The binder, a nanobody (VHH), covered a patch of helix and neighbouring C-terminal strand on Rof, a transcriptional antiterminator from a Flavobacteriales bacterium. No binding was measured for this work, and every structure and effect described here is a prediction.

Target sequence: MSDYDPIDCSLYDRYEAAATLRQLVELRLTDGTLRTGRIRDLQVRDKVEWMVLDQTPDIRLDMISEMRILM

Starting nanobody: QVQLQESGGGLVQAGGSLRLSCTASGRTFSIEPMGWFRQAPGKEREFVATVSWSGSYTDYADSVKGRFTISRDNAKNTVYLQMNSLKPEDTAVYYCAASNIVTPDPRTNYQYWGQGTQVTVSS

Here is the predicted structure of the unmutated complex.
Amino acid sequence: MSDYDPIDCSLYDRYEAAATLRQLVELRLTDGTLRTGRIRDLQVRDKVEWMVLDQTPDIRLDMISEMRILM
Amino acid sequence: QVQLQESGGGLVQAGGSLRLSCTASGRTFSIEPMGWFRQAPGKEREFVATVSWSGSYTDYADSVKGRFTISRDNAKNTVYLQMNSLKPEDTAVYYCAASNIVTPDPRTNYQYWGQGTQVTVSS
């Protein structure tokens, strides 16, 4: 289990804006995996930051290398 | 498809001010960062400034910090670059840029570009 590295506040704010707009996104994770979903929320649980999306498991914010805004 | 249209370039004396504007059209709801780059004669295009959609994050090249200010009006789909205390070395073609990709490094990964506007600063 990796230690969590909090993302920069400015990056968090950009993800939060996308969540507010309920945008459909394609996420490239740090392991190269692609996930697509509509952002519903950002949450902090036990000092770990998560992106909550429709129809895909929650994703740690520190595991996202790129977020492409689709809609 | 996003189209970018710059305006506000021109000739100005050293120490003067100029305000650039860039208006986006098309699928503008997908644009996250907008920014400005510049290219002087004989040089590579370089980063100048960027602003996030919410305006909460801005970044500037060291060479323009304290003199240039980027801002954004989402109701008009427009980004501005206020350039104060201009120097001859600020002479360049200034390009508006935009992205639908959010990354940890906001200085890279811009997909949409304007045609550029000339800024000339005379000594």

Residues are numbered sequentially along each chain, without an antibody numbering scheme. The target's helical side presented Ser10, Leu11, Arg14, Tyr15 and Leu21 to the nanobody's CDR2 and CDR3 loops, while its strand, Ser65 to Met71, met CDR1 and CDR3. All swaps were made in the binder, and each mutant was built on and compared with the current lead, the best design up to that point.

## Mutant 1

T103S/P104R in CDR3 made predicted binding stronger. Thr103 had only grazed the target, whereas Ser103 formed a backbone hydrogen bond to target Arg14. Arg104 kept the proline's packing against target Leu11 and added hydrogen bonds to the backbone of Asp62 and Ile64, as suits a long side chain rich in donors. Binder Asn109 also gained a hydrogen bond to target Glu66. The two swaps could not be credited separately, and both entered the current lead.

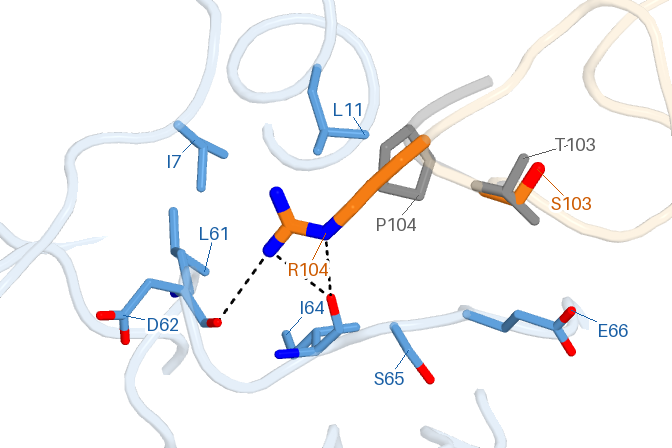
T103S/P104R near target Leu11, Asp62, Ile64 and Glu66, with old side chains in gray, new ones in orange and target residues in blue. Each close-up shows one of several predicted models, with close polar atoms joined by dashes; some don't hold up in repeat predictions, and the text doesn't count them.

## Mutant 2

With V102M/N109Y, computed binding went down sharply, and no reliable binding mode emerged. In the lead, Val102 had nestled against target Arg14, Tyr15 and Met67 and paired its backbone with Met67, while Asn109 had bonded to target Glu66. Either larger replacement could have disrupted the fit, and neither was kept.

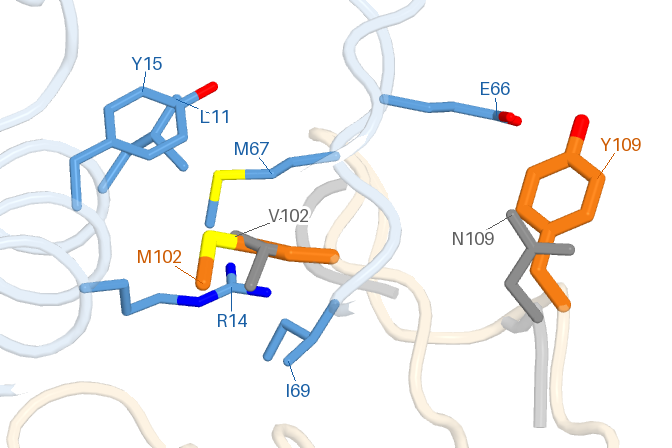
V102M/N109Y with target Arg14, Tyr15, Glu66 and Met67.

## Mutant 3

P33Y in CDR1 had a negative predicted effect and was dropped. Neither residue made a lasting contact with the target. Binder Asn100 gained packing on target Arg68, but binder Glu32, Ser52 and Tyr57 lost theirs on target Ile69, Arg14 and Ser10, respectively. The aromatic ring may have displaced the surrounding loops.

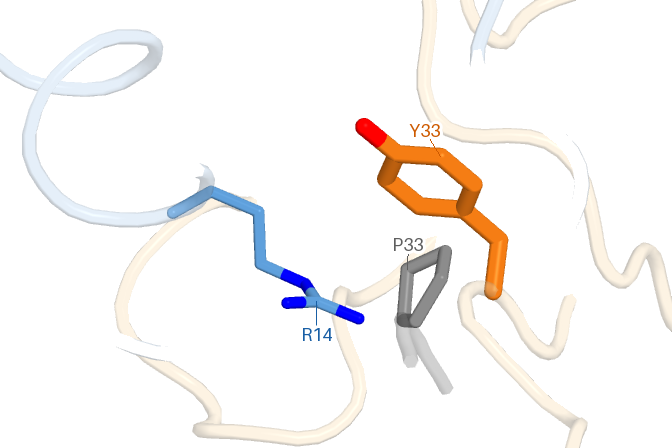
P33Y beside target Arg14.

## Mutant 4

Predicted binding was much weaker for E32R/S103N/N109H, which could not be placed on the target with confidence and was discarded. Glu32 had formed a salt bridge with target Arg14, so an arginine here might have turned attraction into repulsion. The other swaps also replaced residues that hydrogen-bonded to the target, leaving the cause open.

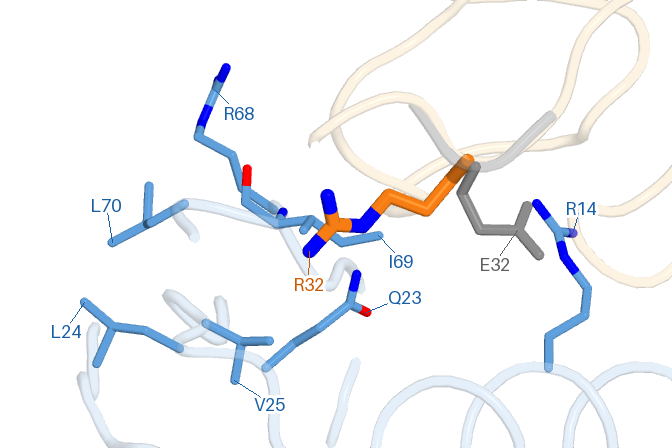
E32R, laid onto the earlier design's pose, near target Arg14 and Ile69.

## Mutant 5

Y57G in CDR2 left computed binding about level, and the current lead stood. The tyrosine's packing on target Ser10 gave way to a glycine backbone hydrogen bond with target Arg14. Binder Trp53 also reached target Ala17, and binder Ser56 bonded to target Asp13. These gains may have compensated for the missing ring.

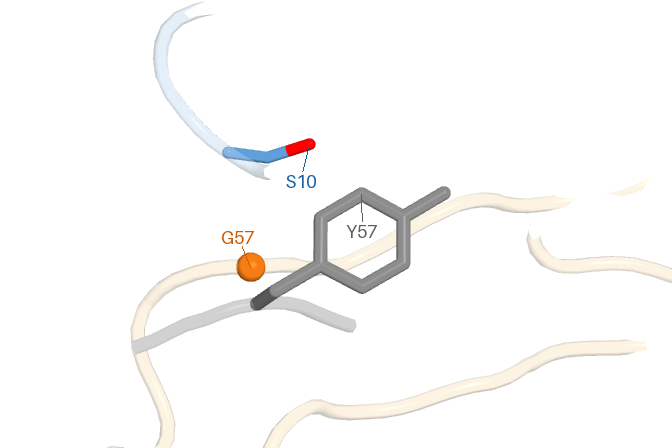
Y57G next to target Ser10.

## Mutant 6

The predicted effect of Y57Q/N100G was strongly negative, and the pair was set aside. Gln57 still rested on target Ser10. Gly100 preserved the backbone pairing with target Ile69 but lacked the asparagine's additional hydrogen bond to that backbone, and binder Ser52 lost contact with target Arg14. Because position 57 had tolerated even glycine, N100G seemed the likelier cause.

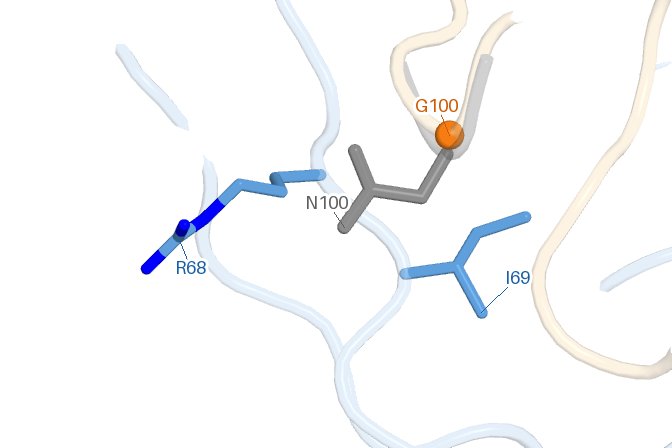
N100G alongside target Arg68 and Ile69.

## Mutant 7

Computed binding went up with S30I in CDR1. The serine had scarcely reached target Ile69, whereas the isoleucine packed against it. Covering one hydrophobic side chain with another plausibly explained the gain, and Ile30 joined the current lead.

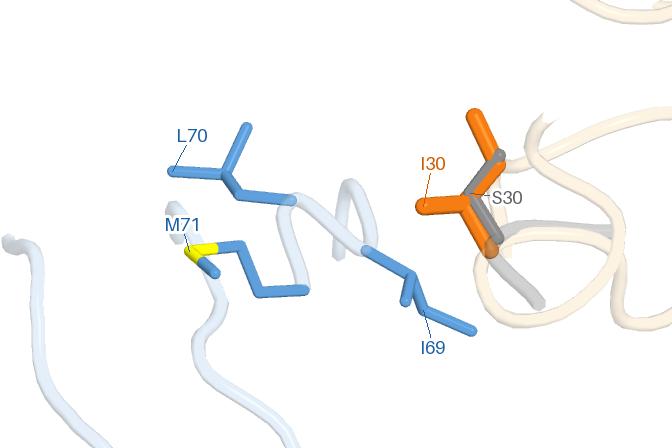
S30I facing target Ile69, Leu70 and Met71.

## Mutant 8

I30L made no appreciable difference to predicted binding. Leucine extended the packing from target Ile69 to Leu70, but binder Arg27 lost its hydrogen bond to the backbone of that same Leu70. The position appeared to accept either branched hydrophobe, and isoleucine stayed.

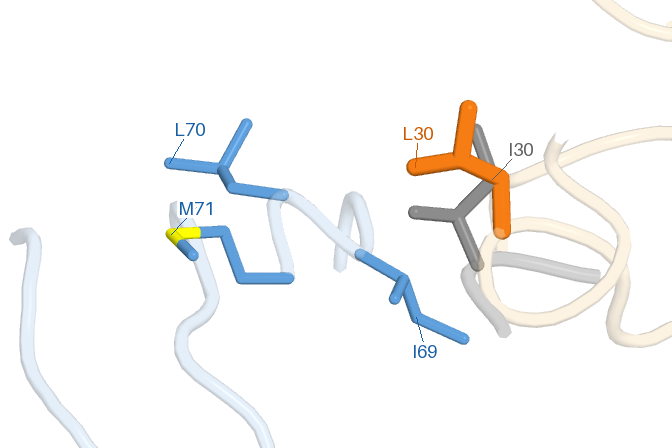
I30L with target Ile69, Leu70 and Met71.

## Mutant 9

W53Y/V102Y sent computed binding steeply down and gave no dependable model of the complex. Trp53 had lain against target Leu21, and Val102 between the target's helix and strand. Tyrosine may have been too bulky for the valine's site, although shrinking the ring at 53 could also have mattered. Both original residues were retained.

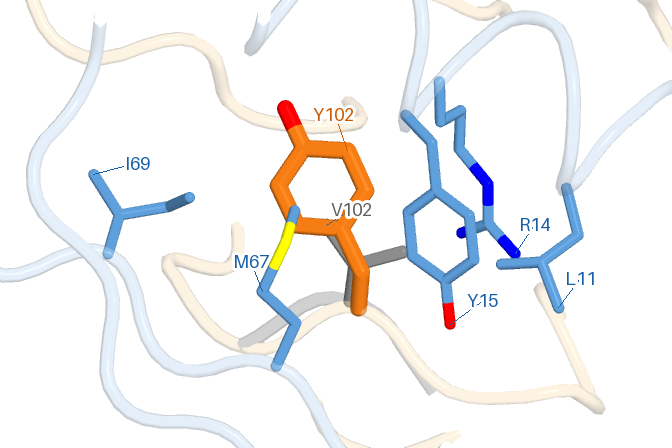
V102Y among target Leu11, Arg14, Tyr15 and Met67.

## Mutant 10

For F29S in CDR1, the predicted effect was positive. Serine kept the backbone hydrogen bond to target Gln23 but gave up the phenylalanine's packing on target Met71. Binder Arg104 settled against target Leu11 while losing its bond to the Asp62 backbone. These contacts did not readily explain the improvement. Ser29 was carried forward in the current lead.

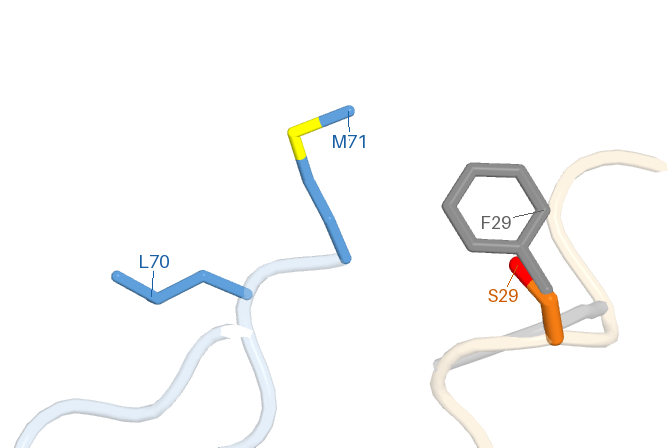
F29S near target Leu70 and Met71.

## Mutant 11

Predicted binding was essentially unchanged by I30L/Y57N. Leu30 spread across target Ile69, Leu70 and Met71, while Asn57 hydrogen-bonded to target Ser10 and packed on Ser10 and Arg14. Binder Arg104 regained its bond to target Asp62, and binder Arg27 again lost its bond to target Leu70. The added contacts brought no net advantage, so neither swap was adopted.

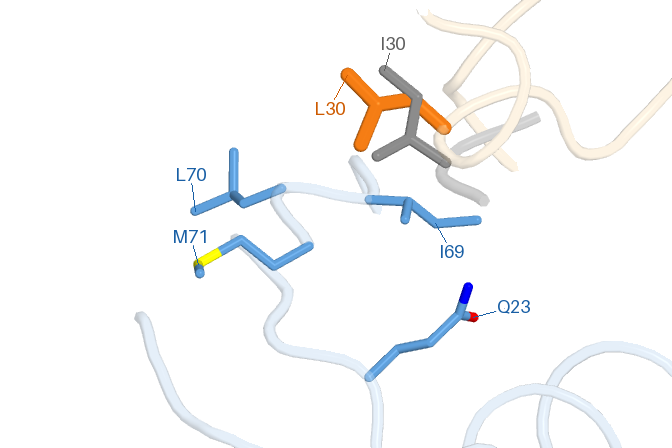
I30L beside target Ile69, Leu70 and Met71.

## Mutant 12

R27V/N100M/V102Y gave far weaker predicted binding, with no trustworthy pose, and was discarded. The three replaced residues had all hydrogen-bonded to the backbone of the target strand, at Leu70, Ile69 and Met67, respectively. Disturbing that row of bonds may have been costly, but no single swap could be blamed.

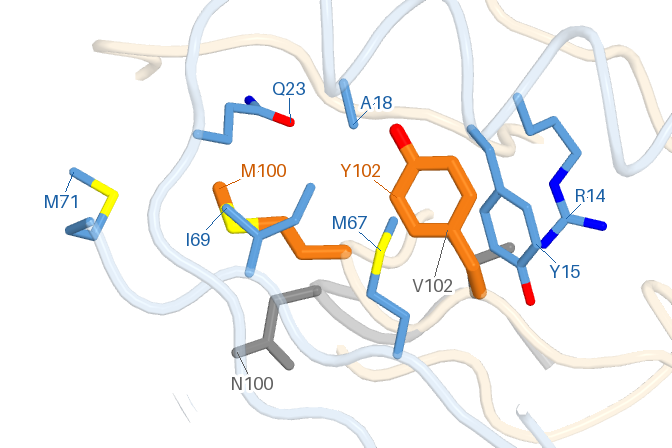
N100M/V102Y with target Arg14, Tyr15, Met67 and Ile69.

## Mutant 13

Computed binding fell a long way with S29N/E32S/I101V, which was not kept. Asn29 maintained the backbone bond to target Gln23, and Val101 still packed on target Glu66 and Arg68. Ser32, however, only brushed target Ile69 and lacked the glutamate's packing and salt bridge with target Arg14. Losing that charge pair was the most evident explanation, although it was not tested alone.

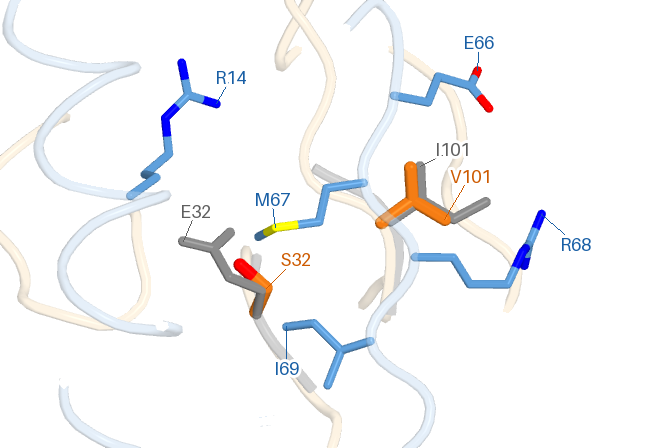
E32S/I101V near target Arg14, Glu66, Arg68 and Ile69.

## Mutant 14

S56P/V102A had a large negative predicted effect, and the current lead stayed in place. Pro56 lost the serine's faint contact with target Asp13. Ala102 retained backbone pairing and packing with target Met67 but no longer reached Arg14 or Tyr15. New contacts from binder Tyr57 to target Asp13 did not compensate. Alanine probably underfilled the site, though proline may also have strained CDR2.

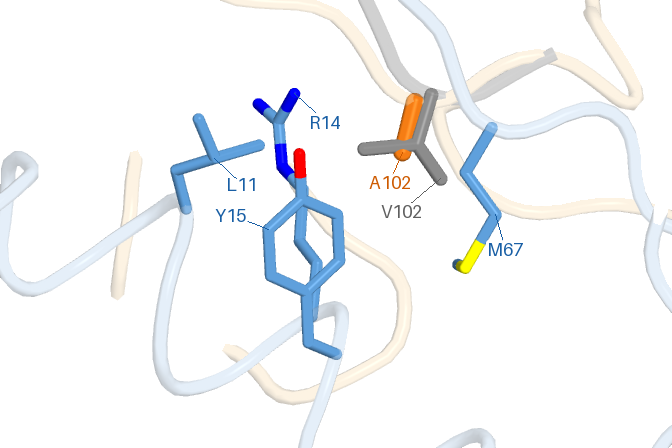
V102A among target Leu11, Arg14, Tyr15 and Met67.

## Mutant 15

Predicted binding was stronger after R27Q/P33L/Y57T. Gln27 gave up the arginine's hydrogen bond to target Leu70, and Leu33, like the proline, hardly met target Arg14. Thr57 packed on Arg14, whereas the tyrosine had packed on target Ser10. Binder Ser56 now lay against target Ser10 and Asp13 and bonded to the Ser10 backbone. A closer fit of CDR2 to the helix may have been responsible, but no swap was isolated. All three passed into the current lead.

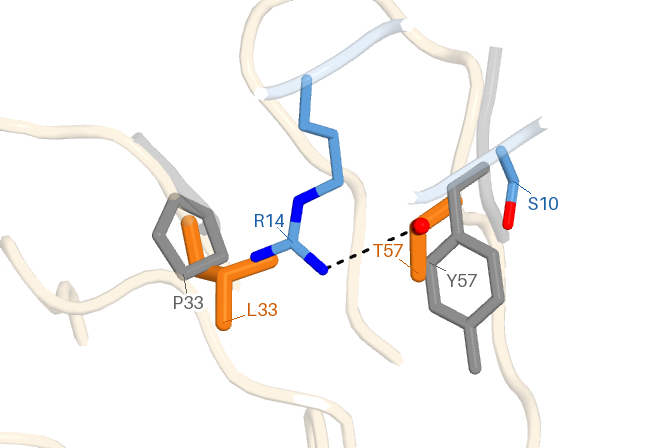
P33L/Y57T with target Ser10 and Arg14.

## Mutant 16

With S52Y in CDR2, predicted binding became much weaker, and serine was retained. Tyrosine still packed on target Arg14, but binder Ile30, Glu32 and Trp53 lost packing on target Met71, Ile69 and Ala17, respectively. Such scattered losses suggested that a large side chain here pushed the binder out of position.

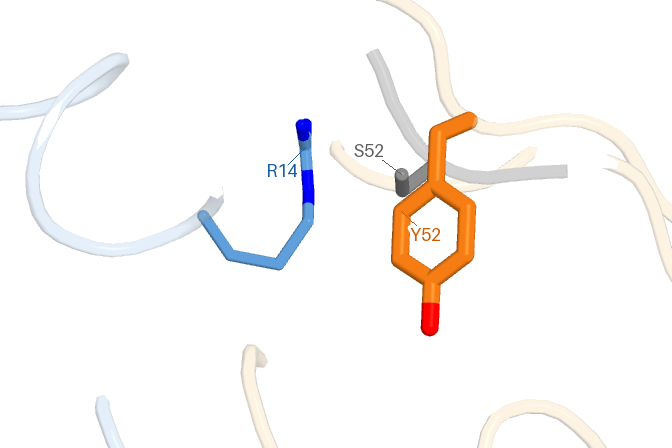
S52Y against target Arg14.

## Mutant 17

The predicted effect of L33M/N100M/I101L was heavily negative, and none of the swaps was kept. Met33 made no stable contact, and Leu101 packed on target Glu66 and Arg68 as isoleucine had. Met100 leaned on Arg68 but lost both hydrogen bonds to target Ile69, and binder Ser29 and Ile30 lost contacts too. A new salt bridge from binder Arg104 to target Asp5 apparently could not offset the looser hold on the strand.

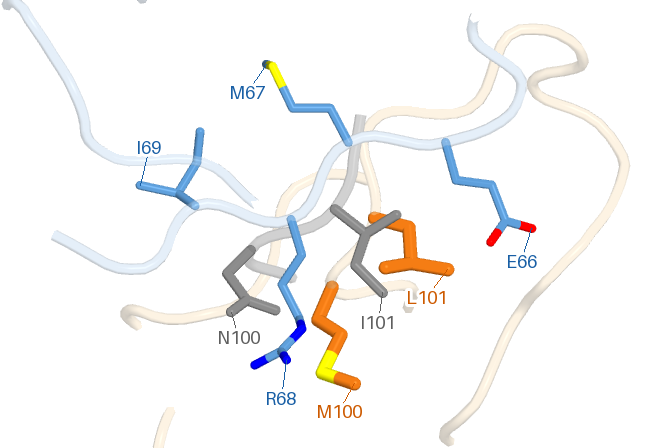
N100M/I101L along target Glu66, Met67, Arg68 and Ile69.

## Mutant 18

S29V/T57Q/N100L drove computed binding far down and was likewise dropped. Val29 lost the backbone bond to target Gln23, and Leu100 merely skimmed the strand, without the asparagine's bonds to target Ile69. Gln57 added a hydrogen bond to target Arg14, but binder Ser56 lost its bond to target Ser10. The result again pointed toward Asn100, without separating it from the other positions.

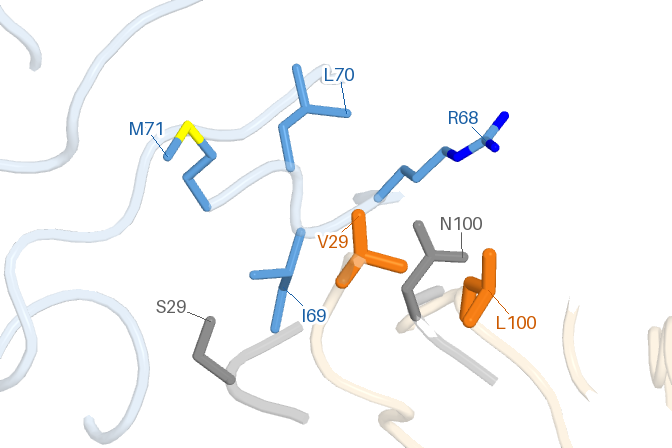
S29V/N100L near target Arg68, Ile69, Leu70 and Met71.

## Mutant 19

Computed binding went down greatly with S52R, so the current lead was unchanged. The swap placed a positive charge close to target Arg14, where serine had simply packed. Despite gains elsewhere, binder Ser56 came away from target Ser10, and binder Glu32 from target Ile69. As the neutral tyrosine had also fared badly, crowding was the likely shared problem, with repulsion adding to it here.

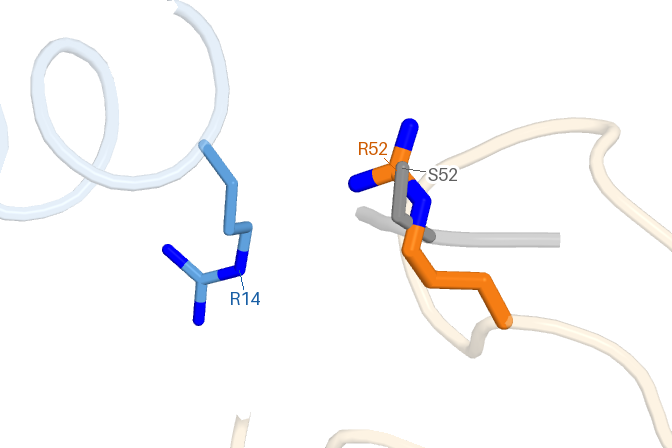
S52R next to target Arg14.

## The best design

Mutant 15 was the best design overall. It differed from the start by R27Q/F29S/S30I/P33L/Y57T/T103S/P104R, with much stronger predicted binding and a confidently modelled interface.

Final nanobody: QVQLQESGGGLVQAGGSLRLSCTASGQTSIIELMGWFRQAPGKEREFVATVSWSGSTTDYADSVKGRFTISRDNAKNTVYLQMNSLKPEDTAVYYCAASNIVSRDPRTNYQYWGQGTQVTVSS

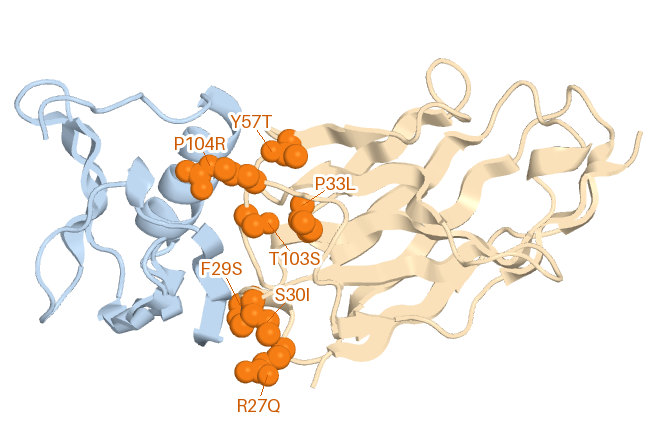
The whole final complex, with the target in pale blue, the binder in pale orange and side chains that differ from the start as orange spheres.

## What the target wants

Along the target strand, the predictions favored backbone pairing with Ile69 and Met67 through binder Asn100 and Val102. Asparagine supplied an extra hydrogen bond, and compact, branched valine also reached target Arg14 and Tyr15. Every mutant that replaced either residue had much weaker predicted binding, though each carried other swaps. A branched hydrophobe at binder position 30 was favored over serine for covering target Ile69, while serine was preferred to phenylalanine at 29.

Around target Arg14, the predictions favored an acidic partner at binder position 32 and a small residue at 52. Position 57 did not need an aromatic ring, and the best design paired threonine there with Ser56 against the helix and Trp53 on target Ala17 and Leu21. Ser103 and Arg104 were favored as a pair, contributing hydrogen bonds to target Arg14 and the Ile64 backbone.

The predictions argued against bulk at binder position 52, tyrosine at 33 and added positive charge beside target Arg14, and against giving up hydrogen bonds to the Ile69 backbone for hydrophobic side chains at 100.